# Minibinder interactions with an HTH merR-type domain

The target is an HTH merR-type domain-containing protein from unclassified Candidatus Omnitrophota.

Target sequence: MTRKVVVINDKRYYTVSSVCAKLGIFKNTLYNWEKKGKIPKSYREPMSGWRLYTQKDIESLKKISGRK

Starting binder: DYYNIKIEKLYDEDKGVNVFEIIVDVGGKIVTSYLYADKNYKKVNIDALIDYVIDLLREKLGIEIAPDADVIITLYTNSNGNPVMDLIMEKAQ

Here is the predicted structure of the unmutated complex.
Amino acid sequence: MTRKVVVINDKRYYTVSSVCAKLGIFKNTLYNWEKKGKIPKSYREPMSGWRLYTQKDIESLKKISGRK
Amino acid sequence: DYYNIKIEKLYDEDKGVNVFEIIVDVGGKIVTSYLYADKNYKKVNIDALIDYVIDLLREKLGIEIAPDADVIITLYTNSNGNPVMDLIMEKAQ
């Protein structure tokens, strides 16, 4: 499995698949958490329109989900 | 040792959809490919785009990307106002 990192102005972001791999969850689980309001809506990068997550976002998601 | 791939997001006026123009240059050998979103297709997400590029490298150039390879994507807007992704993909060991 490739690890995907997006760099914009020297700041690192992670894709949905990378977040899911780090959390041990499926994409639909992450999307359902967002839909149900358990987590904030994902950042949409304005140039690409893609969902991107920072490391801080991943740490917050681990906390919310009870994962370490 | 890395492979460099340039992807530009364009609009195809004839088809009325966005298209990703993917250009791979390995040792002076240039492969260009186009990946289209159609009207009933949800957007091509970044993971699908990267997977398409990995398949392109394998099928057209015989290049394997390591299963745990880092893919670094630098995203910017070019002078025409189009989003561009410069991908750096780690070569297999």

All structures here are modeled, so every effect on binding is a prediction, not a measurement.

## Binder strand 4 and the target's N-terminal strand

The first candidate changes I to E at position 46, D to Y at 68 and L to Q at 75. Binder I46 rests against target T15 and W50, and D68 grazes target M1 and R3. L75 pairs its backbone with target V7 and contacts I8, E45 and M47. With these mutations, the modeled complex seems more loosely bound than the parent, here the starting design. No reliable pose emerges, possibly because polar groups replace two hydrophobic contact residues.

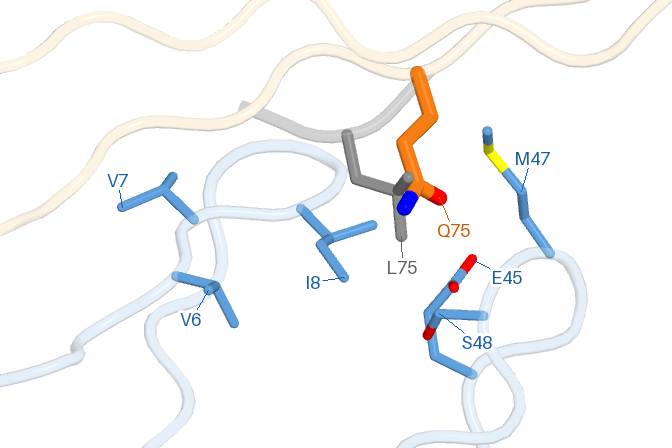
L to Q at position 75 beside target V7, I8, E45 and M47, with the old side chain gray, the new one orange and target residues blue. The close-ups each come from a single predicted structure, whose polar contacts are dashed; the text goes by what most predictions agree on, which may be fewer bonds.

The next candidate changes V to L at position 71 and I to S at 73. Both original residues pair with the target's backbone, while their side chains meet target T2 and K4, and V6, respectively. Carrying these mutations, the binder is predicted to be impaired in binding. Its placement is uncertain, but serine may cover target V6 poorly.

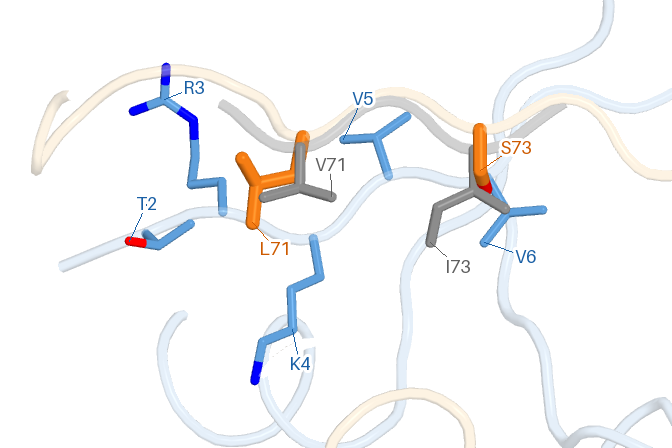
V to L at position 71 and I to S at 73, with target T2 through V6.

Another pair changes A to F at position 69 and V to W at 71. Both old residues make backbone hydrogen bonds to target R3, and V71 also bonds to V5. Against the parent, the predicted advantage goes to the candidate by a wide margin, and it becomes the new parent. W71 lies across target K4, V5, V6 and T15, with backbone bonds to K4 and V5, while F69 only brushes K4. Binder I73 gains contact with target W50, although D47 loses its salt bridge to target K4. The broad indole ring probably supplies much of the gain, but it is not tested alone.

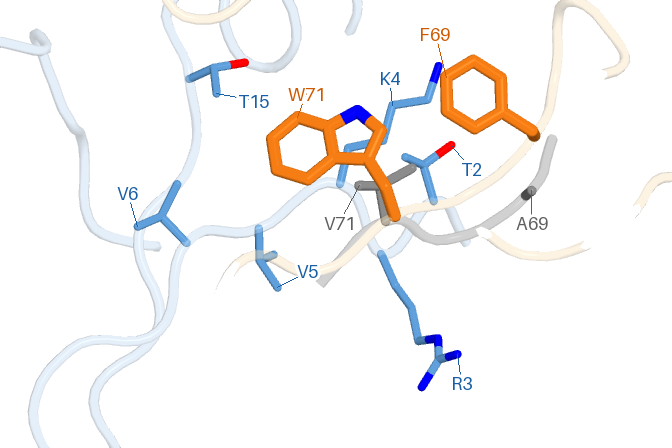
V to W at position 71 and A to F at 69, with target R3 through V6 and T15.

## Helix 1 and the middle of strand 4

The following candidate changes I to Y at position 46, which contacts target T15 and W50, and W to I at 71, which spans target K4 through V6 and T15. The modeled complex appears far less stable than the parent. The pose shifts: I71 reaches only T2 and K4 with its side chain, Y46 trades T15 for S48, and binder D47 loses target S17 and K27. Isoleucine seems too small to replace the ring, though tyrosine may contribute to the shift.

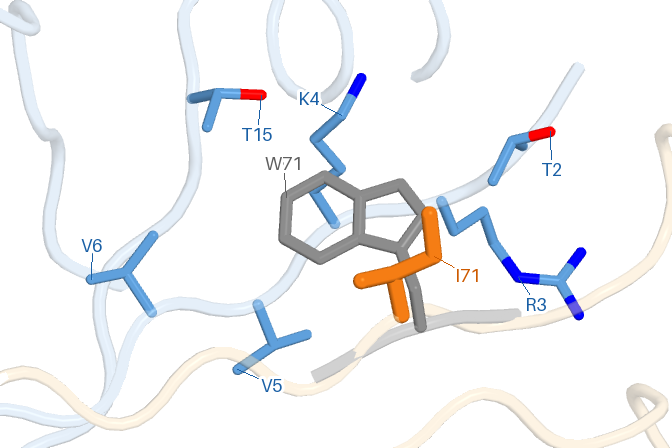
W to I at position 71, with target T2 through V6 and T15.

Next come K to D at position 43, near the like-charged target R44, and I to V at 73, against target V6 and W50. With these mutations, the complex is predicted to be much more loosely bound. D43 finds no steady partner. V73 keeps its side-chain contacts but loses the backbone bond to target V5, and W71 loses contact with K4 and V5. The shorter side chain may unsettle the strand pairing.

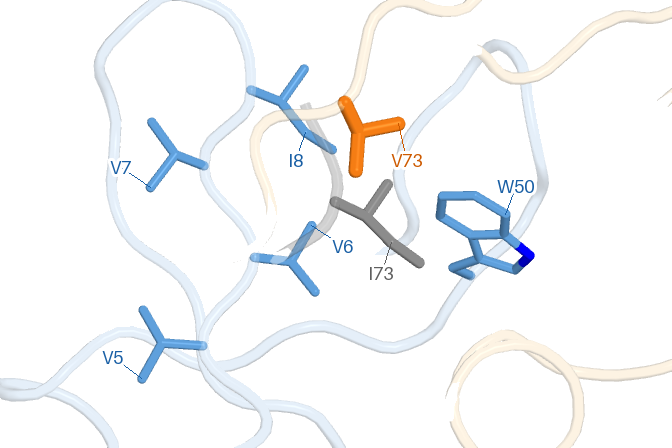
I to V at position 73, with target V5, V6, V7 and W50.

A further candidate changes D to H at position 47 and W to F at 71. D47 hydrogen-bonds to target S17 and forms a salt bridge with K27, while W71 covers the target strand. The binder is predicted to be severely impaired. No dependable pose is found, and either the lost negative charge or the smaller ring could be responsible.

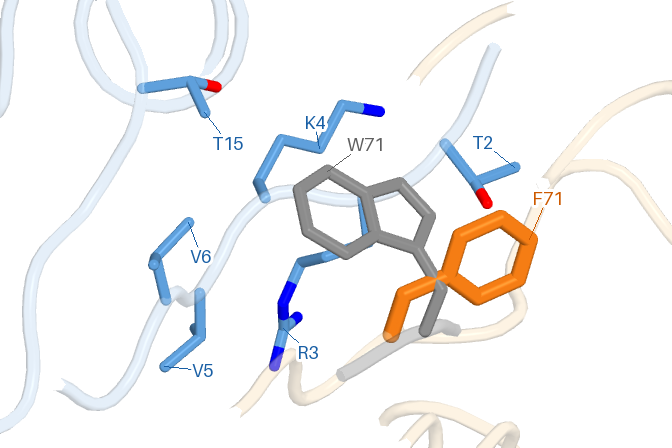
W to F at position 71, with target K4, V5, V6 and T15.

Two mutations are then recombined, W to I at position 71 and I to V at 73, where both parent residues contact target V6. The predicted advantage lies heavily with the parent. The model cannot place this binder with confidence, plausibly because both side chains shrink over one patch.

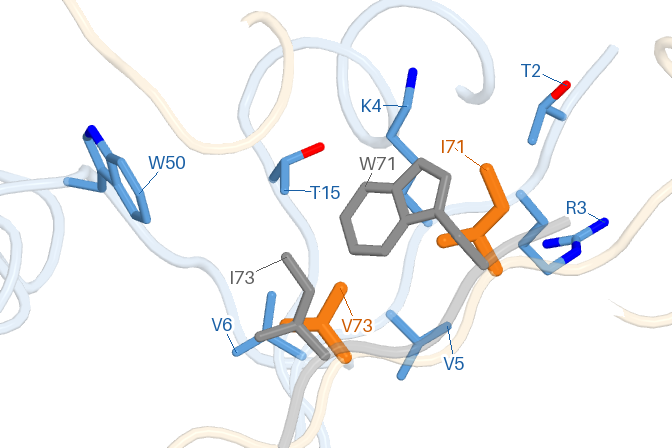
W to I at position 71 and I to V at 73, with target K4 through V6, T15 and W50.

## Contacts flanking the strand pair

The next candidate changes I to V at position 46, Y to V at 76 and E to R at 90. I46 contacts target T15 and W50, Y76 skims target M47, and E90 forms a salt bridge with target R3. The modeled complex appears much less stable than the parent. Both valines keep the old contacts, but R90 has no steady partner, W71 loses target V5 and V6, and D47 swaps target K27 for K4. A positive charge near target R3 may be unfavorable, although its effect is not isolated.

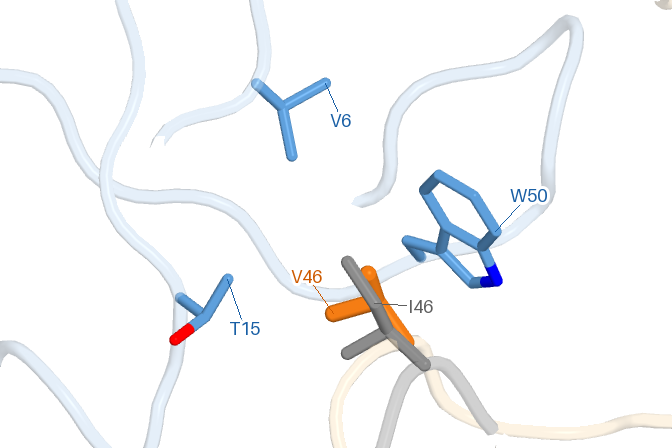
I to V at position 46, with target V6, T15 and W50.

Another changes F to Y at position 20, K to Q at 43 and I to T at 72. F20 has no steady target contact, K43 sits near target R44, and I72 lies against target V5. With these mutations, the modeled complex seems more tightly bound, and all three are carried forward in the new parent. Y20 still makes no steady contact, and Q43 meets target G49. T72 keeps V5 and adds a hydrogen bond to target R3, to which W71 also gains a backbone bond. Relief of charge repulsion and the added bonds are both plausible causes.

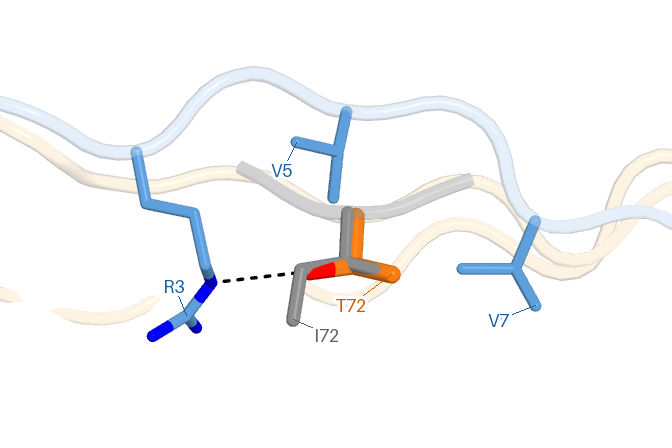
I to T at position 72, with target R3, V5 and V7.

## The target loop around M47 and W50

The following candidate changes V to W at position 44, whose backbone bonds to target W50, and T to F at 77, which grazes target M47. The binder is predicted to be impaired relative to the parent. W44 keeps the bond and adds contact with target S48, while F77 presses against M47. These added contacts do not explain the decline.

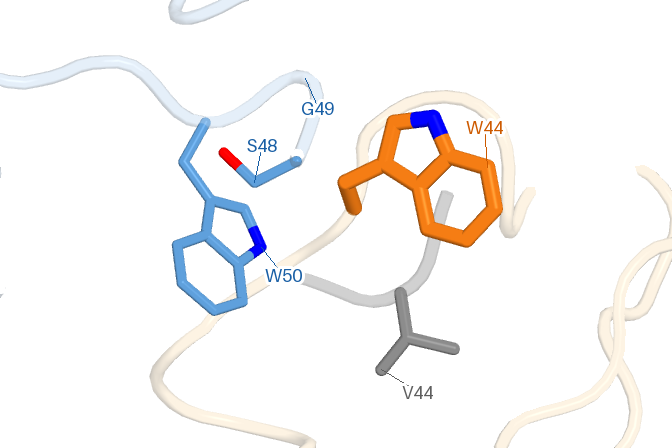
V to W at position 44, with target S48, G49 and W50.

## Charged and polar contacts

D then changes to E at both positions 47 and 70. D47 engages target S17 and K27, while D70 contacts target T2 and makes a salt bridge and a hydrogen bond with R3. Predicted binding is a tie, and the parent stays. Both glutamates reproduce these interactions, though W71 loses target V6. The sites apparently accept a longer side chain that keeps the charge.

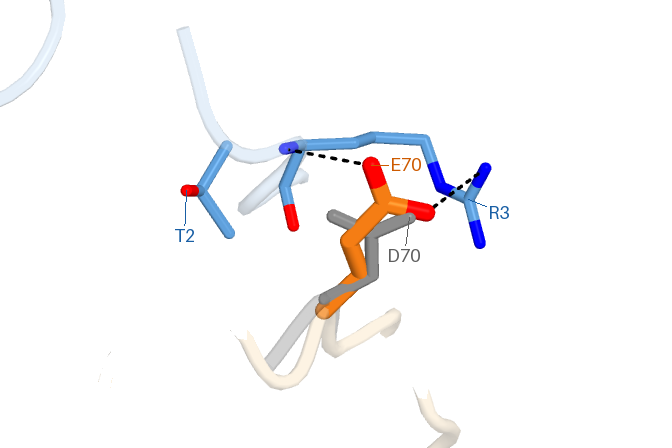
D to E at position 70, with target T2 and R3.

The next candidate changes Q to S at position 43, T to P at 74 and E to D at 90. The old residues respectively contact target G49, brush V7 and form a salt bridge with R3. The modeled complex appears far less stable than the parent. S43 bonds to the backbone of target S48, but D90 loses its partner and the pose shifts, taking W71 off target K4 and V5. Proline lacks a backbone NH and may distort strand 4, though the other mutations could also matter.

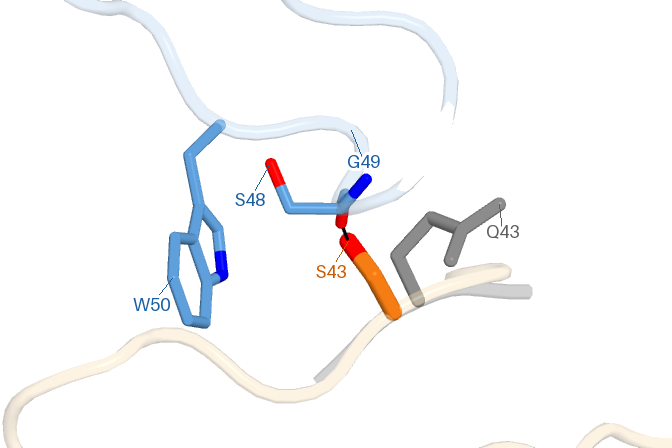
Q to S at position 43, with target S48, G49 and W50.

## Strands 4 and 5

Another candidate changes T to N at position 72, L to I at 75 and P to A at 83. T72 engages target R3 and V5, L75 contacts target V6, I8, E45 and M47, and P83 also meets M47. With these mutations, the modeled complex seems more loosely bound. N72 loses the hydrogen bond to R3, I75 trades E45 for W50, and A83 keeps M47. W71's backbone bonds move from target R3 and V5 to K4. Asparagine favors strands less than threonine, which may contribute.

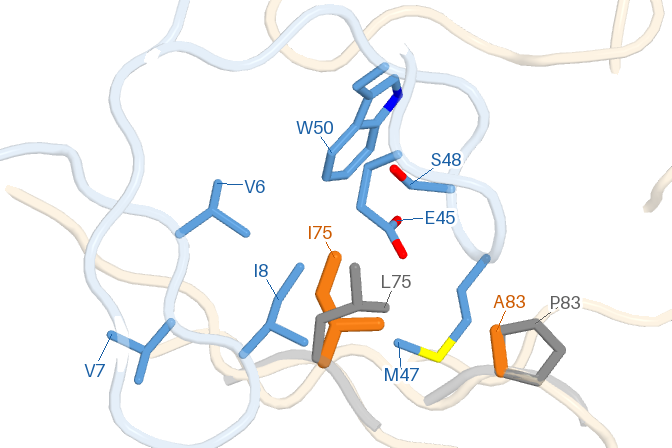
L to I at position 75 and P to A at 83, with target V6, I8, E45, M47 and W50.

Next are T to A at position 77, at the fringe of target M47, and E to F at 90, the salt-bridge partner of target R3. The binder is essentially unchanged in predicted binding, and the parent is retained. A77 still grazes M47, F90 has no steady contact, and W71 and T72 lose hydrogen bonds. The E90 salt bridge therefore looks dispensable, so its loss alone probably does not explain the earlier results with arginine and aspartate.

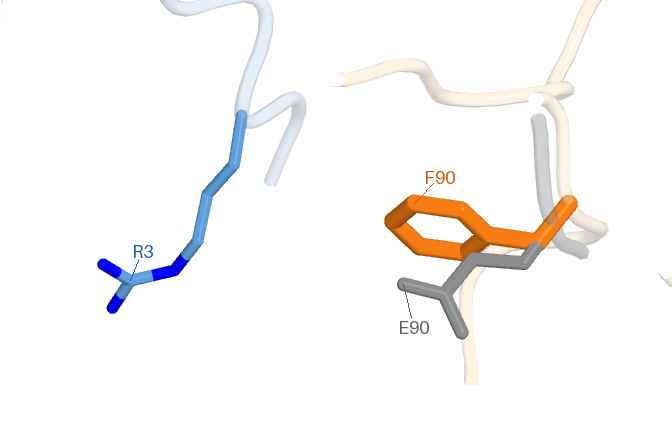
E to F at position 90, with target R3.

The following candidate changes K to R at position 9, which bonds to the backbone of target M47, and I to A at 73, which contacts target W50. The predicted advantage goes strongly to the parent. R9 adds a bond to target S48, and A73 keeps its backbone pairing but loses W50. Binder T72 and L75 also lose target V5 and V6, respectively. As with serine and valine, a smaller residue at 73 probably leaves the interface underfilled.

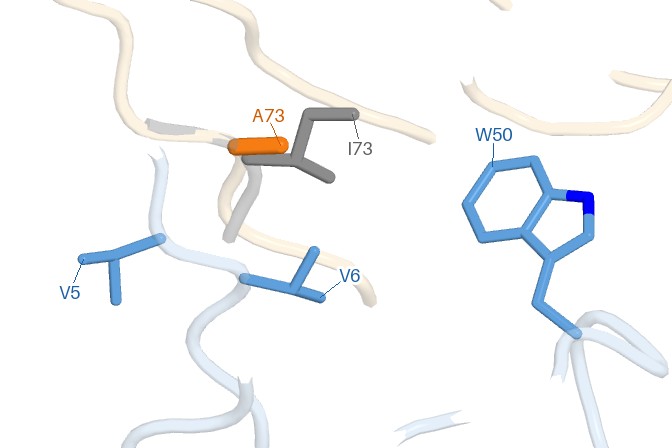
I to A at position 73, with target V5, V6 and W50.

A further pair changes W to I at position 71 and L to F at 75, whose side chains together cover target K4 through V6, I8, T15, E45 and M47. The modeled complex appears much less stable than the parent. It has no trustworthy pose. Losing tryptophan is again a likely cause, leaving the effect of phenylalanine unresolved.

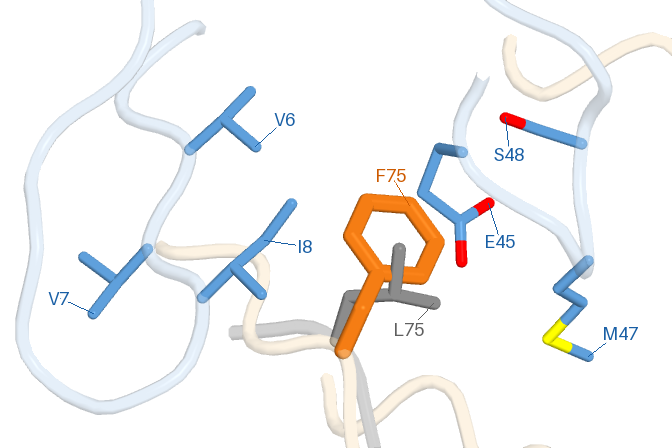
L to F at position 75, with target V6, I8, E45 and M47.

## Helix 1 against target T15, S17 and W50

The next candidate changes I to V at position 46, against target T15 and W50, and F to S at 69, which skims target T2 and K4. The modeled complex seems just as tightly bound, and the parent stays. V46 keeps both contacts and S69 brushes K4, although binder residues 70 to 72 lose polar links to target R3. Valine thus seems tolerable at 46, and the ring at 69 appears unnecessary, supporting W71 as the source of the earlier large gain.

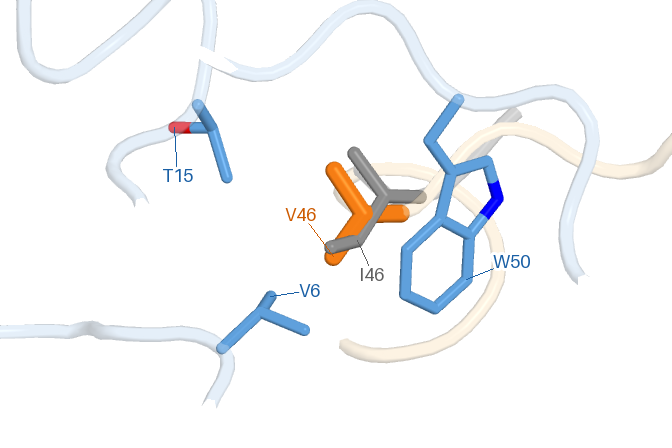
I to V at position 46, with target V6, T15 and W50.

Another changes I to F at position 46, again at target T15 and W50, and Y to F at 76, at the edge of target M47. The binder is predicted to be impaired relative to the parent. Both new residues keep the old contacts, but W71 and L75 lose target V6. A ring at 46 may crowd the interface, consistent with the tyrosine candidate.

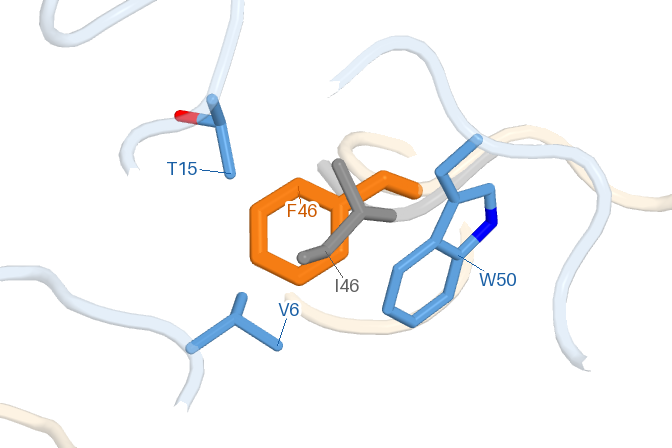
I to F at position 46, with target V6, T15 and W50.

A triple mutant changes D to Y at position 47, T to L at 77 and M to L at 85. D47 engages target S17 and K27, T77 grazes M47, and M85 contacts target S48 and W50. The parent holds a large advantage in predicted binding. Y47 bonds to target T15 and the S17 backbone but loses the K27 salt bridge. L77 meets M47, L85 loses S48, and D70 and T72 lose polar links to target R3. The missing acid is a plausible cause, given the results with histidine and glutamate.

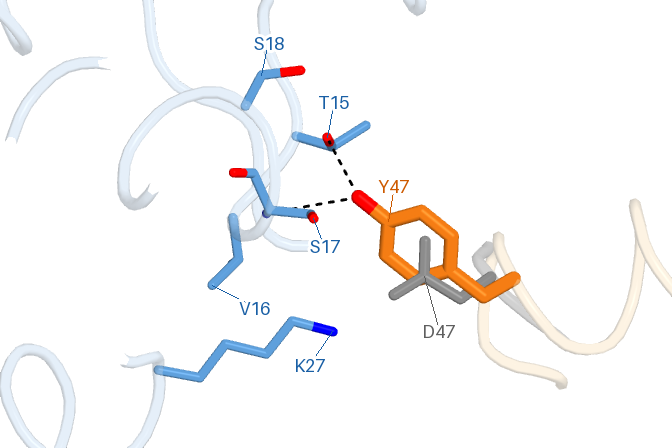
D to Y at position 47, with target T15, S17 and K27.

## The complete interface

The best design carries F to Y at position 20, K to Q at 43, A to F at 69, V to W at 71 and I to T at 72. It is predicted to bind far better than the starting design, and its interface is modeled with confidence.

Final binder: DYYNIKIEKLYDEDKGVNVYEIIVDVGGKIVTSYLYADKNYKQVNIDALIDYVIDLLREKLGIEIAPDFDWTITLYTNSNGNPVMDLIMEKAQ

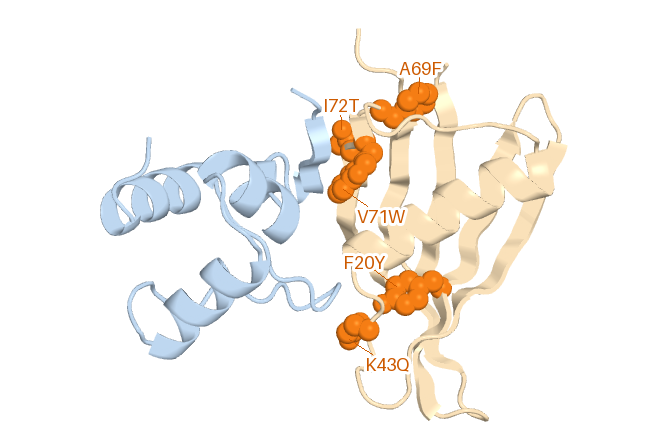
The final complex, with the target pale blue, the binder pale orange and side chains that differ from the start as orange spheres.

The predictions favor a binder strand paired with target R3, V5 and V7. It carries tryptophan at 71 across target K4 through V6 and T15, isoleucine at 73 against W50, and leucine at 75 against V6, I8 and M47. On helix 1, they favor isoleucine or valine at 46 and an acid at 47 facing target S17 and K27. An acid at 70 and threonine at 72 suit target R3, and neutral glutamine at 43 appears preferable to lysine near target R44. Positions 69 and 90 tolerate some substitution.

Although every candidate combines mutations, the predictions argue against smaller side chains at 71 or 73, polar residues at 75, rings or a charge at 46, loss of the acid at 47, and proline within the pairing strand. Extra bulk at 44 and 77 adds contacts without any predicted benefit.